Substitutions in a minibinder modelled against CodY

A tyrosine sits on a helical face of CodY, a bacterial global transcriptional regulator, with methionine and isoleucine nearby and acidic residues to one side. This face of the Eubacteriales protein was the target for an 87-residue minibinder.

Target sequence: MSDSLLERIRGFNQFFQSGQADSIDLYQLCNTLGETLECRVMVLDVKGCILGHAYLQRGENGSDQLQDEISTNVSAEYNNRLLKIRTTRENVFDMLNTEGESCPVTIAPLYYGGNRLGTMVFERTNKEEFTEDDLVLIEYAAMIVALEIMRRRTESMCEDERKKAMVEMAMGTLSYSEYEAVEHVFRELKGSEGLLVASKIADREGITRSVIVNALRKLESAGIIESRSLGMKGTYIKVLNDKILSQLDKIQ

Starting binder: MTVDDLEEILAGQLRIIVRLARRVPPSDFADYLRQGLPASARWISRLIRRALRNGEIDDEEFQALLEISPGFVEEYIEEVRERRRRR

Predicted structure:
């Protein structure tokens, strides 16, 4: 057994335990992995969006600025090739579109149970192949990254549920006529923000201006919209909780 | 890699998983751990089997590590559930 593997695992555990937040910074993780494994590292979600990346620049060459202005996504073709790989494949030479030189690449799929969450890609630009010890660390990192991606996904879903509940509560405070007024307002708005003239809507739809104003006040009070009077020009409306748009579409 | 090293690695890994679980919504907590902890067990079992193949541990040590591994998983699950109830 090499002290190198045990020490590398200890260092990785120390990195995960030393953070102040309960979440993992995927860019810092990629940097740590890149230094430890002496390779370029990239973390992708299932759509090919880059969630983190790093590459090792030894010797501090003079061309490091702006060469990291990389697209937020890899090509769909490349991502589709990665998604077909369902188990870790080490030392692959033809997966990256690299000019003139083949470098060993290791591809680690990210799974949470049976659900594919993305892919990690490791490229060793010094052309040394990945060893069994390297793969132990790579698979450890892949497991932790998959857990972090799933944690982020569940956090986002919980936030969406809260936003939906807030809209439902606010709409429940409206009278029948106020609810109708909201439907007319959002039909007129045709998006997430715009300028509306309440008297024009009222006259056209046969409702009172005060019903429209009261409904908007209730929605603003609940944090669903922001409104600002522009006097004779009307009222500017901006949607703050976009789940109201989904709520109204569901009724259609 | 000794028995103590392997136990240290497992404990560190489980601590990381517990830390991540602290931010998972309560309704998803059990499922999150149920799927994450088996991956941890599979990874450490690979190291344990490698250590046996390499002669770093013997058959008695191998069996002892396998008997401890499921207990660690159950103990950490209960610890995380207990912390959730106190929030």
């Amino acid at each position: 057994m090499s002290d190198s593997l045990l020490e590398r695992i200890r260092g990785f555990n120390q990195f995960f335990q030393s953070g102040q937040a309960d979440s993992i910074d995927l860019y810092q993780l990629c940097n740590t992995l890149g230094e430890t494994l002496e390779c370029r590292v990239m973390v992708l979600d299932v759509k090919g969006c880059i969630l983190g990346h790093a590459y090792l620049q030894r010797g501090e060459n003079g061309s490091d600025q702006l060469q990291d202005e990389i697209s937020t996504n890899v090509s769909a073709e490349y991502n589709n090739r990665l998604l077909k790989i369902r188990t870790t494949r080490e030392n692959v030479f033809d997966m990256l579109n690299t000019e003139g030189e083949s470098c060993p690449v290791t591809i680690a799929p990210l799974y949470y149970g049976g659900n594919r969450l993305g892919t990690m890609v490791f490229e060793r630009t010094n052309k040394e192949e990945f060893t069994e010890d390297d793969l132990v660390l790579i698979e450890y990192a892949a497991m932790i990254v998959a857990l972090e991606i799933m944690r982020r996904r569940t956090e986002s879903m919980c936030e969406d549920e809260r936003k939906k509940a807030m809209v439902e509560m606010a709409m429940g405070t409206l009278s029948y006529s106020e609810y109708e007024a909201v439907e007319h307002v959002f039909r007129e708005l045709k998006g997430s923000e715009g300028l509306l003239v309440a008297s024009k809507i009222a006259d056209r739809e046969g409702i009172t201006r005060s019903v429209i104003v009261n409904a908007l006040r209730k929605l603003e009070s609940a944090g669903i919209i922001e409104s600002r009077s522009l006097g004779m020009k009307g009222t500017y409306i901006k949607v703050l909780n976009d789940k109201i748009l989904s709520q109204l579409d569901k009724i259609q | 890699m000794t028995v103590d090293d392997l136990e240290e690695i497992l404990a560190g890994q489980l601590r990381i998983i517990v830390r991540l679980a602290r931010r998972v919504p309560p309704s998803d907590f059990a499922d999150y751990l149920r799927q994450g902890l088996p991956a941890s067990a599979r990874w450490i079992s690979r190291l344990i089997r490698r250590a046996l193949r390499n002669g770093e541990i013997d058959d008695e040590e191998f069996q002892a590590l396998l008997e401890i591994s499921p207990g660690f998983v159950e103990e950490y699950i209960e610890e995380v559930r207990e912390r959730r109830r106190r929030r």

Structures and outcomes alike came from computation, and no affinity was measured. The starting model placed the binder's first two helices against the target. Each trial substituted binder residues in the current lead and was compared with that lead.

1. The first trial was p.Gln13Val in helix 1, where glutamine lay against the target's Tyr140 and Met143. It was predicted to be strongly affinity-reducing. Valine still touched Tyr140 but lost Met143, probably because the short, branched side chain could not span both.

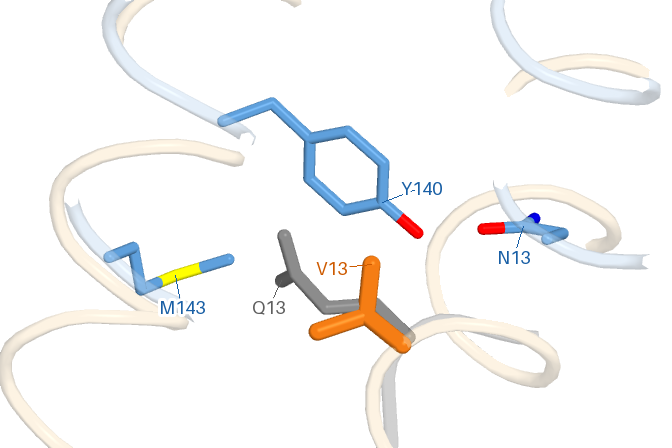
Binder p.Gln13Val near target Asn13, Tyr140 and Met143, with the old side chain gray, the new one orange and target residues blue. Each close-up shows one of several predicted models, with close polar atoms joined by dashes; the discussion ignores those that don't recur across predictions.

2. This trial paired p.Gln35Tyr with p.Arg50Leu in helix 2. Gln35 had rested against the target's Tyr112, and Arg50 had formed a salt bridge to the target's Asp133. Predicted affinity went down. Tyr35 met CodY's Tyr112 and Gly113, while Leu50 touched its Glu132, Asp133 and Val136. Replacing a charge partner with hydrocarbon beside carboxylates may have been costly, but neither substitution was tested alone.

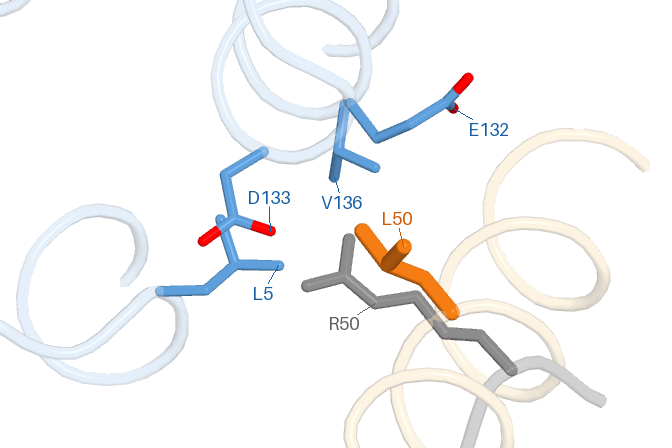
Binder p.Arg50Leu with target Leu5, Glu132, Asp133 and Val136.

3. Next came p.Leu20Met with p.Glu56Leu. Leu20, in helix 1, had contacted the target's Ile24 and Leu147, whereas Glu56 sat in a loop with no steady target contact. The pair appeared to impair modelled binding severely. No reliable placement of the binder emerged, so there were no new contacts to interpret and no way to assign the loss to either change.

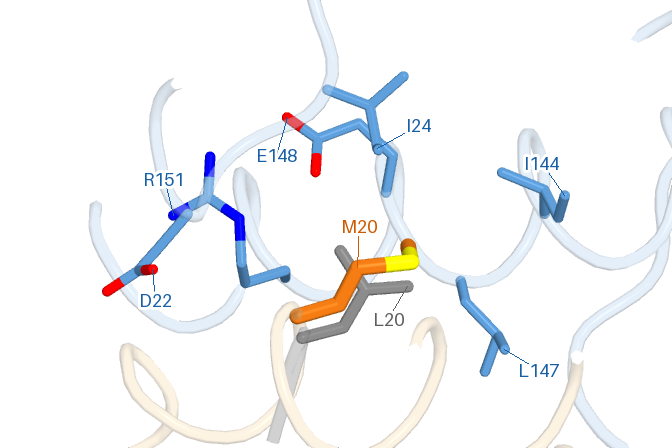
Binder p.Leu20Met with target Ile24, Ile144, Leu147 and Arg151.

4. Here p.Leu20Ile accompanied p.Arg50His, altering the contact with CodY's Ile24 and Leu147 and the salt bridge to its Asp133. The outcome was no real change in predicted binding, and the current lead stayed. Ile20 kept both hydrophobic partners and added the target's Arg151. His50 hydrogen-bonded to the target's Asp133 and touched Glu132 and Val136 beside it. Each replacement plausibly preserved enough of the original chemistry, although opposing effects could have cancelled.

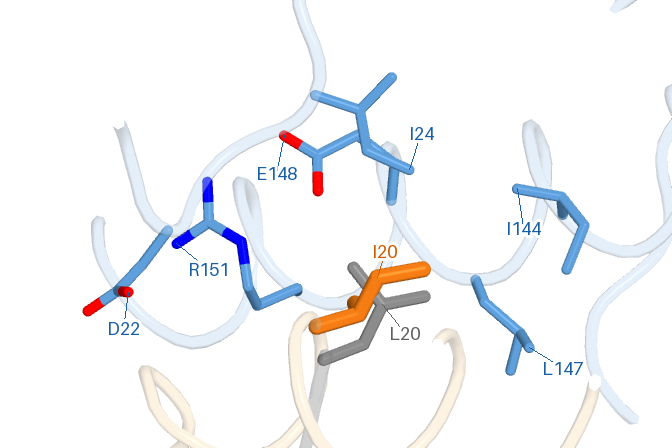
Binder p.Leu20Ile with target Ile24, Ile144, Leu147 and Arg151.

5. The same p.Leu20Ile was then combined with p.Ser40Thr. Leu20 had lain against the target's Ile24 and Leu147, and Ser40, in helix 2, had only grazed its Met143. The prediction classed this pair as affinity-reducing. Ile20 added CodY's Ile144 and Arg151, and Thr40 met its Met143 more fully, so extra contact did not guarantee improvement. Since Ile20 had been tolerated in trial 4, suspicion fell on threonine, a poorer helix former than most residues, though it was never isolated.

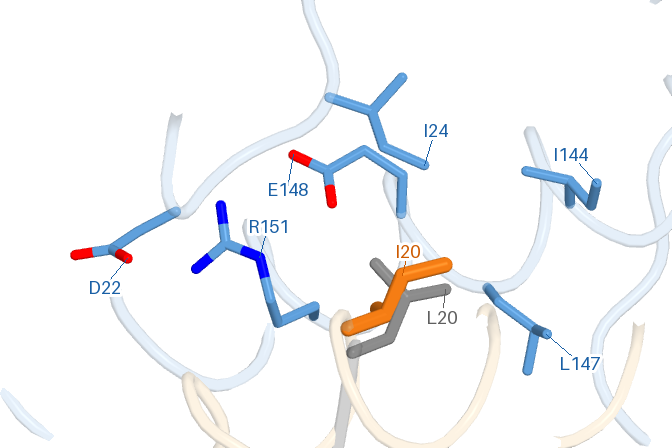
Binder p.Leu20Ile with target Asp22, Ile24, Ile144, Leu147 and Arg151.

6. With p.Gly12Leu, a side chain was added where helix 1 had skimmed the target's Asn13 and Gln17. Computed affinity dropped sharply. The model could not settle on a bound arrangement. A likely explanation was that glycine allowed a close approach between helices that left no room for leucine.

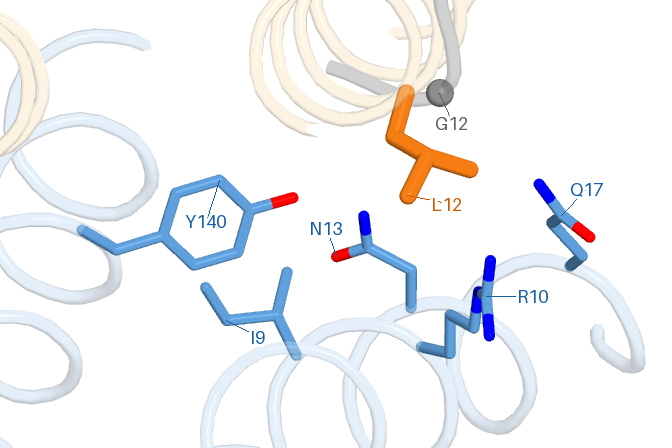
Binder p.Gly12Leu with target Ile9, Arg10, Asn13, Gln17 and Tyr140.

7. The substitution p.Gln35Asn shortened the side chain that rested on the target's Tyr112. It appeared to weaken binding in the model. Asn35 retained that contact and gained a backbone-to-backbone hydrogen bond with the target's Gly113, but the binder's Trp43 lost its bond to the backbone of CodY's Val136. The shorter residue may have shifted how helix 2 sat.

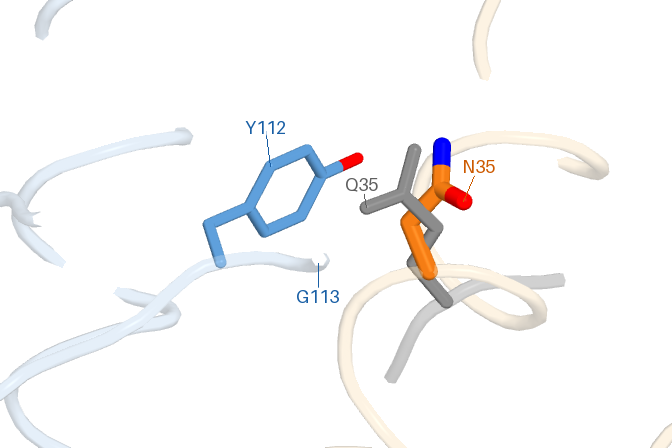
Binder p.Gln35Asn with target Tyr112 and Gly113.

8. This trial joined p.Arg23Ser, in helix 1, with p.Asp28Tyr, in helix 2. Arg23 had formed a salt bridge with the target's Asp22 while lying against its Arg151, and Asp28 had touched its Thr154. The outcome was a predicted gain in binding, and this design became the current lead. Ser23 stayed beside CodY's Asp22 and hydrogen-bonded to Arg151, while Tyr28 covered its Thr154, Met157 and Cys158. Relief of repulsion between arginines and burial of the sulfur-containing patch could both have helped.

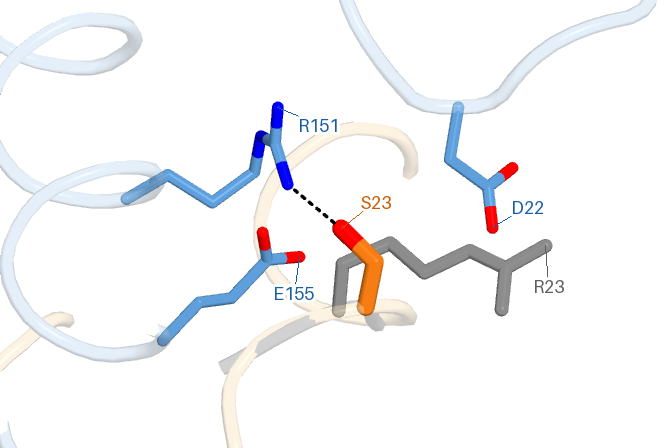
Binder p.Arg23Ser with target Asp22, Arg151 and Glu155.

9. On the lead now carrying Ser23 and Tyr28, p.Tyr76Glu changed a helix 3 residue that had no steady target contact. It was modelled as strongly affinity-reducing. Glutamate made no such contact either, yet the binder lost the salt bridge from its Arg22 to the target's Asp22 and the hydrogen bond from Ser23 to the target's Arg151. The tyrosine may have supported the binder's own fold, which interface contacts could not establish.

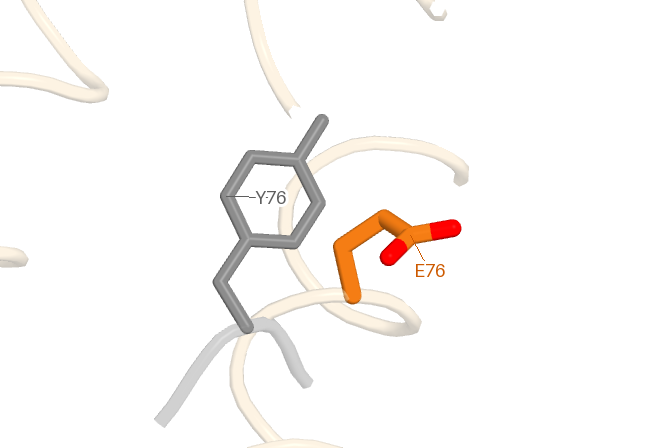
Binder p.Tyr76Glu, with no target residue close enough to be drawn.

10. The substitution p.Leu47Ala trimmed a helix 2 residue that lightly brushed the target's Leu5, Ile9 and Val136. Predicted affinity fell steeply. The variant had no dependable docked position. Despite its slight contacts, leucine may have filled a hydrophobic space at the interface or between the binder's helices that alanine left empty.

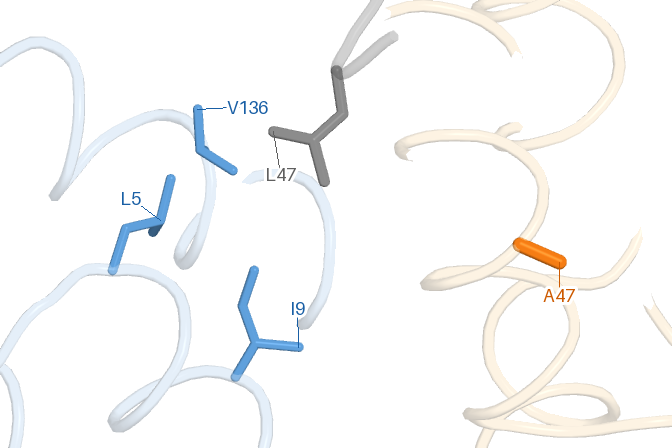
Binder p.Leu47Ala laid onto the earlier design's pose, with target Leu5, Ile9 and Val136.

11. In helix 1, p.Ile16Val removed one carbon from a side chain nestled among the target's Asn13, Phe16 and Ile144. The change appeared to impair predicted binding. Valine kept Phe16 and Ile144 but no longer reached Asn13, suggesting that the site needed isoleucine's full volume.

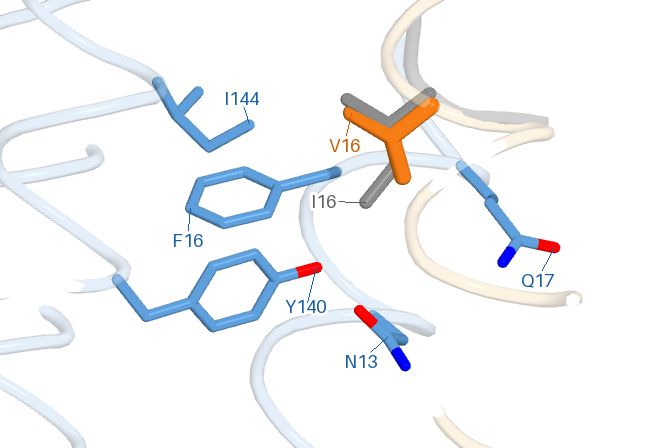
Binder p.Ile16Val with target Asn13, Phe16, Gln17, Tyr140 and Ile144.

12. The substitution p.Gln35Asn returned, now alongside Ser23 and Tyr28, with glutamine again starting against the target's Tyr112. The outcome was a large loss of computed binding. Asn35 still touched Tyr112, but the bond to CodY's Gly113 seen in trial 7 did not appear. The binder's Leu20 also parted from the target's Arg151, and its Arg22 from the target's Asp22. Both asparagine trials suggested that glutamine's length or greater helix propensity mattered, though the contacts did not clearly explain the larger penalty here.

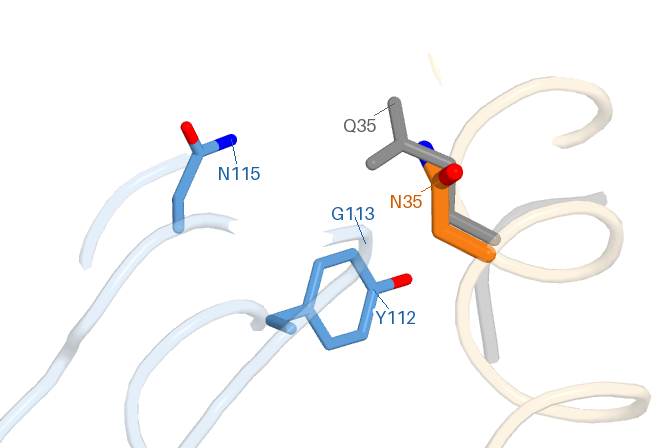
Binder p.Gln35Asn with target Tyr112, Gly113 and Asn115.

13. With p.Tyr28Thr, a small side chain replaced the ring covering the target's Thr154, Met157 and Cys158. It was predicted to reduce affinity. Threonine reached only Thr154, as the original aspartate had. This supported a contribution from tyrosine's broader coverage in trial 8, without showing what Ser23 had added.

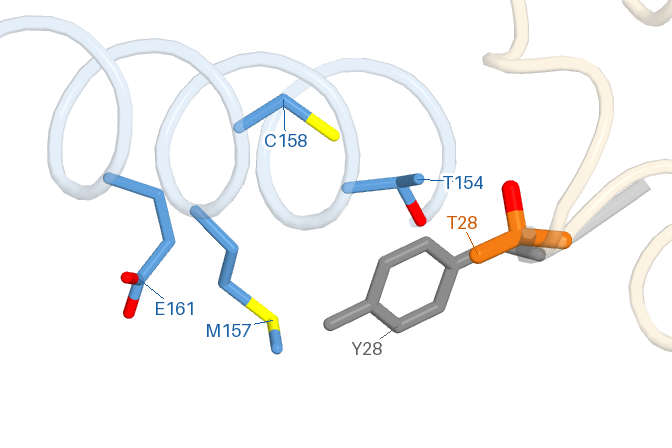
Binder p.Tyr28Thr with target Thr154, Met157, Cys158 and Glu161.

14. This trial combined p.Ile9Met with p.Arg87Trp. The binder's Ile9, in helix 1, had touched the target's Leu6 and Ile9, while the terminal Arg87 had no lasting target partner. Modelled affinity declined. Met9 kept the same neighbors and Trp87 found none. The salt bridge from binder Arg22 to target Asp22 disappeared, but the contacts offered no clear cause in either substitution.

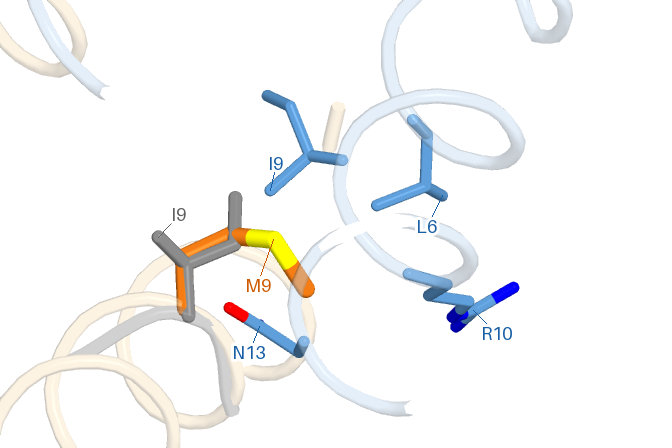
Binder p.Ile9Met with target Leu6, Ile9, Arg10 and Asn13.

15. The substitution p.Leu47Asn put an amide of similar size where leucine had grazed the target's Leu5, Ile9 and Val136. It appeared to damage predicted binding heavily. As with alanine, the binder's placement was uncertain. Together, the two variants suggested that this position needed both bulk and a nonpolar surface.

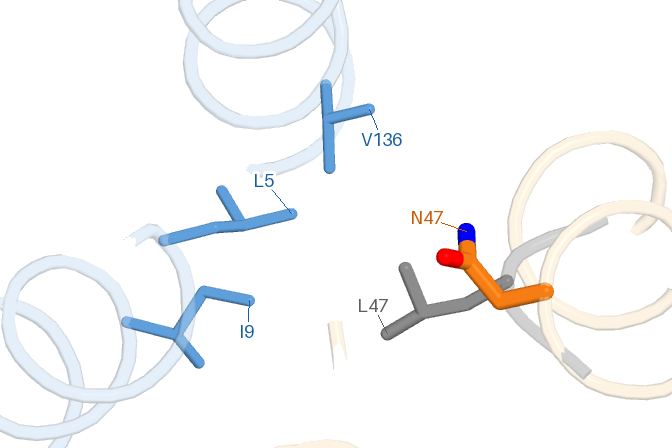
Binder p.Leu47Asn laid onto the earlier design's pose, with target Leu5, Ile9 and Val136.

16. In helix 2, p.Gly36Ala added a methyl group where glycine had made only glancing contact with the target's Leu147. The outcome was improved binding in the prediction, and the variant became the current lead. Ala36 sat against Leu147, and the binder's Arg19 gained a hydrogen bond to the backbone of the target's Gln17. The methyl probably filled a small hydrophobic gap, and alanine may also have steadied the helix.

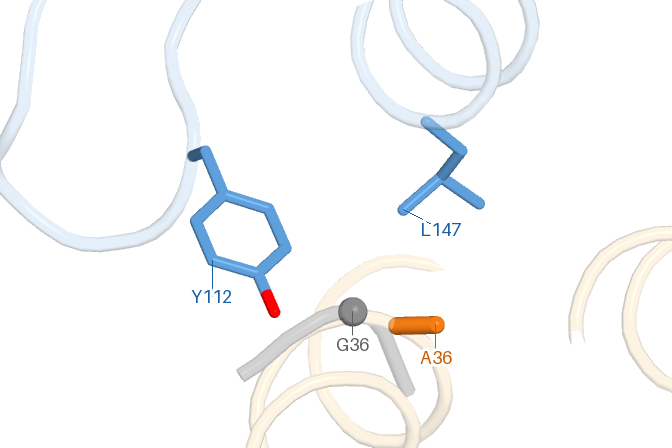
Binder p.Gly36Ala with target Tyr112 and Leu147.

17. On the lead that now included Ala36, p.Asn54Arg altered a helix 2 residue with no persistent target contact. It was predicted to be affinity-neutral and was not carried forward. Arginine also found no partner, and the binder's Arg19 lost its bond to the target's Gln17. The added charge was presumably too far from CodY to matter.

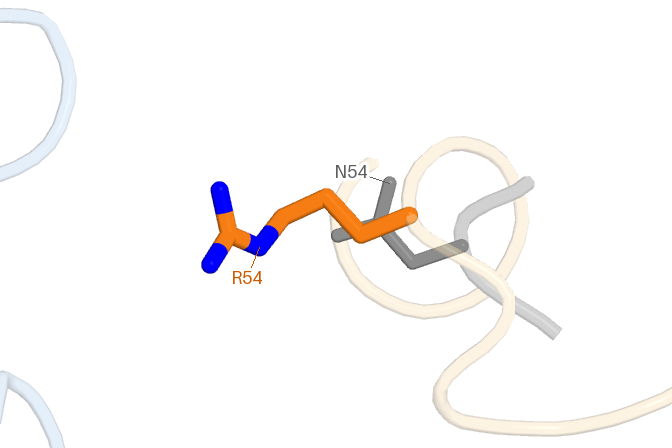
Binder p.Asn54Arg, with no target residue near enough to be shown.

18. The substitution p.Trp43Leu replaced a helix 2 indole that lay across the target's Val136, Glu139 and Tyr140 and hydrogen-bonded to the Val136 backbone. Computed affinity went down. Leucine retained only Tyr140, and the bonds from binder Gly12 and Arg19 to the target's Gln17 vanished. New contacts elsewhere, including a hydrogen bond from binder Asp31 to target Tyr112, did not compensate. Leucine probably fell short because it offered neither the broad ring nor its hydrogen-bond donor.

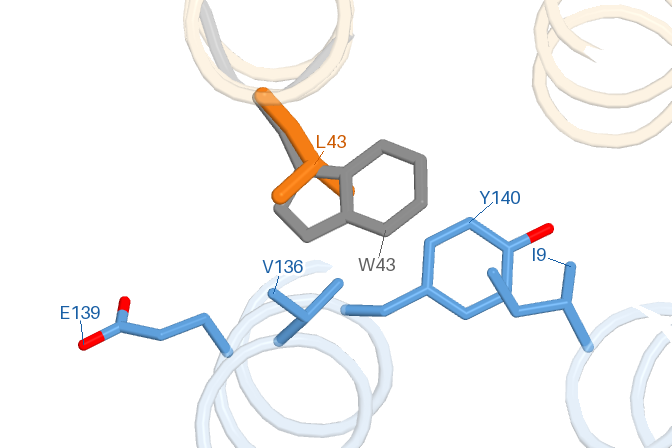
Binder p.Trp43Leu with target Ile9, Val136, Glu139 and Tyr140.

The best design overall came from trial 16 and carried p.Arg23Ser, p.Asp28Tyr and p.Gly36Ala. It was predicted to bind far better than the start, with a confidently modelled interface in which Tyr28 also hydrogen-bonded to the target's Glu161.

Final binder: MTVDDLEEILAGQLRIIVRLARSVPPSYFADYLRQALPASARWISRLIRRALRNGEIDDEEFQALLEISPGFVEEYIEEVRERRRRR

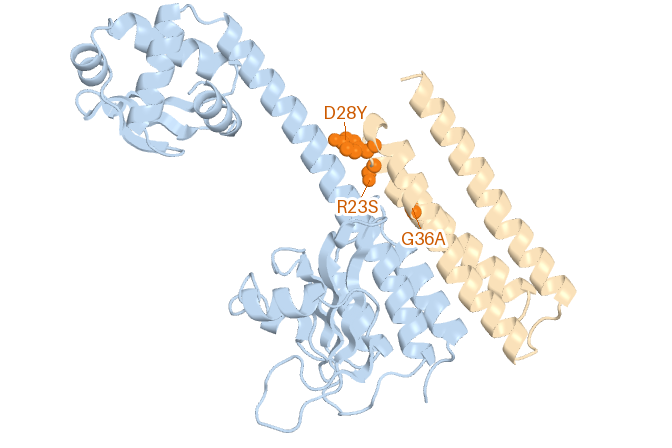
The whole final complex, with the target pale blue, the binder pale orange and side chains that differ from the start as orange spheres.

Along the middle of the site, the predictions favored full-sized side chains on the binder: Gln13 spanning the target's Tyr140 and Met143, Ile16 beside its Asn13 and Phe16, and Trp43 covering its Val136, Glu139 and Tyr140. They also favored hydrophobic bulk at binder position 47 and glutamine at 35, against CodY's Tyr112. Close approaches called for small residues, with glycine preferred over leucine at 12 and alanine over glycine at 36.

Toward the edges, the models favored an aromatic at binder position 28 over the target's Met157 and Cys158, together with serine at 23 near its Arg151. The best design also kept arginines facing the target's Glu139 and Asp133, although histidine at 50 was tolerated alongside Ile20. The changes to avoid, on these predictions, were shortening binder residues 13, 16, 28, 35 or 43, crowding position 12, making 47 small or polar, and replacing Tyr76 with an acid, even though it lay away from the interface.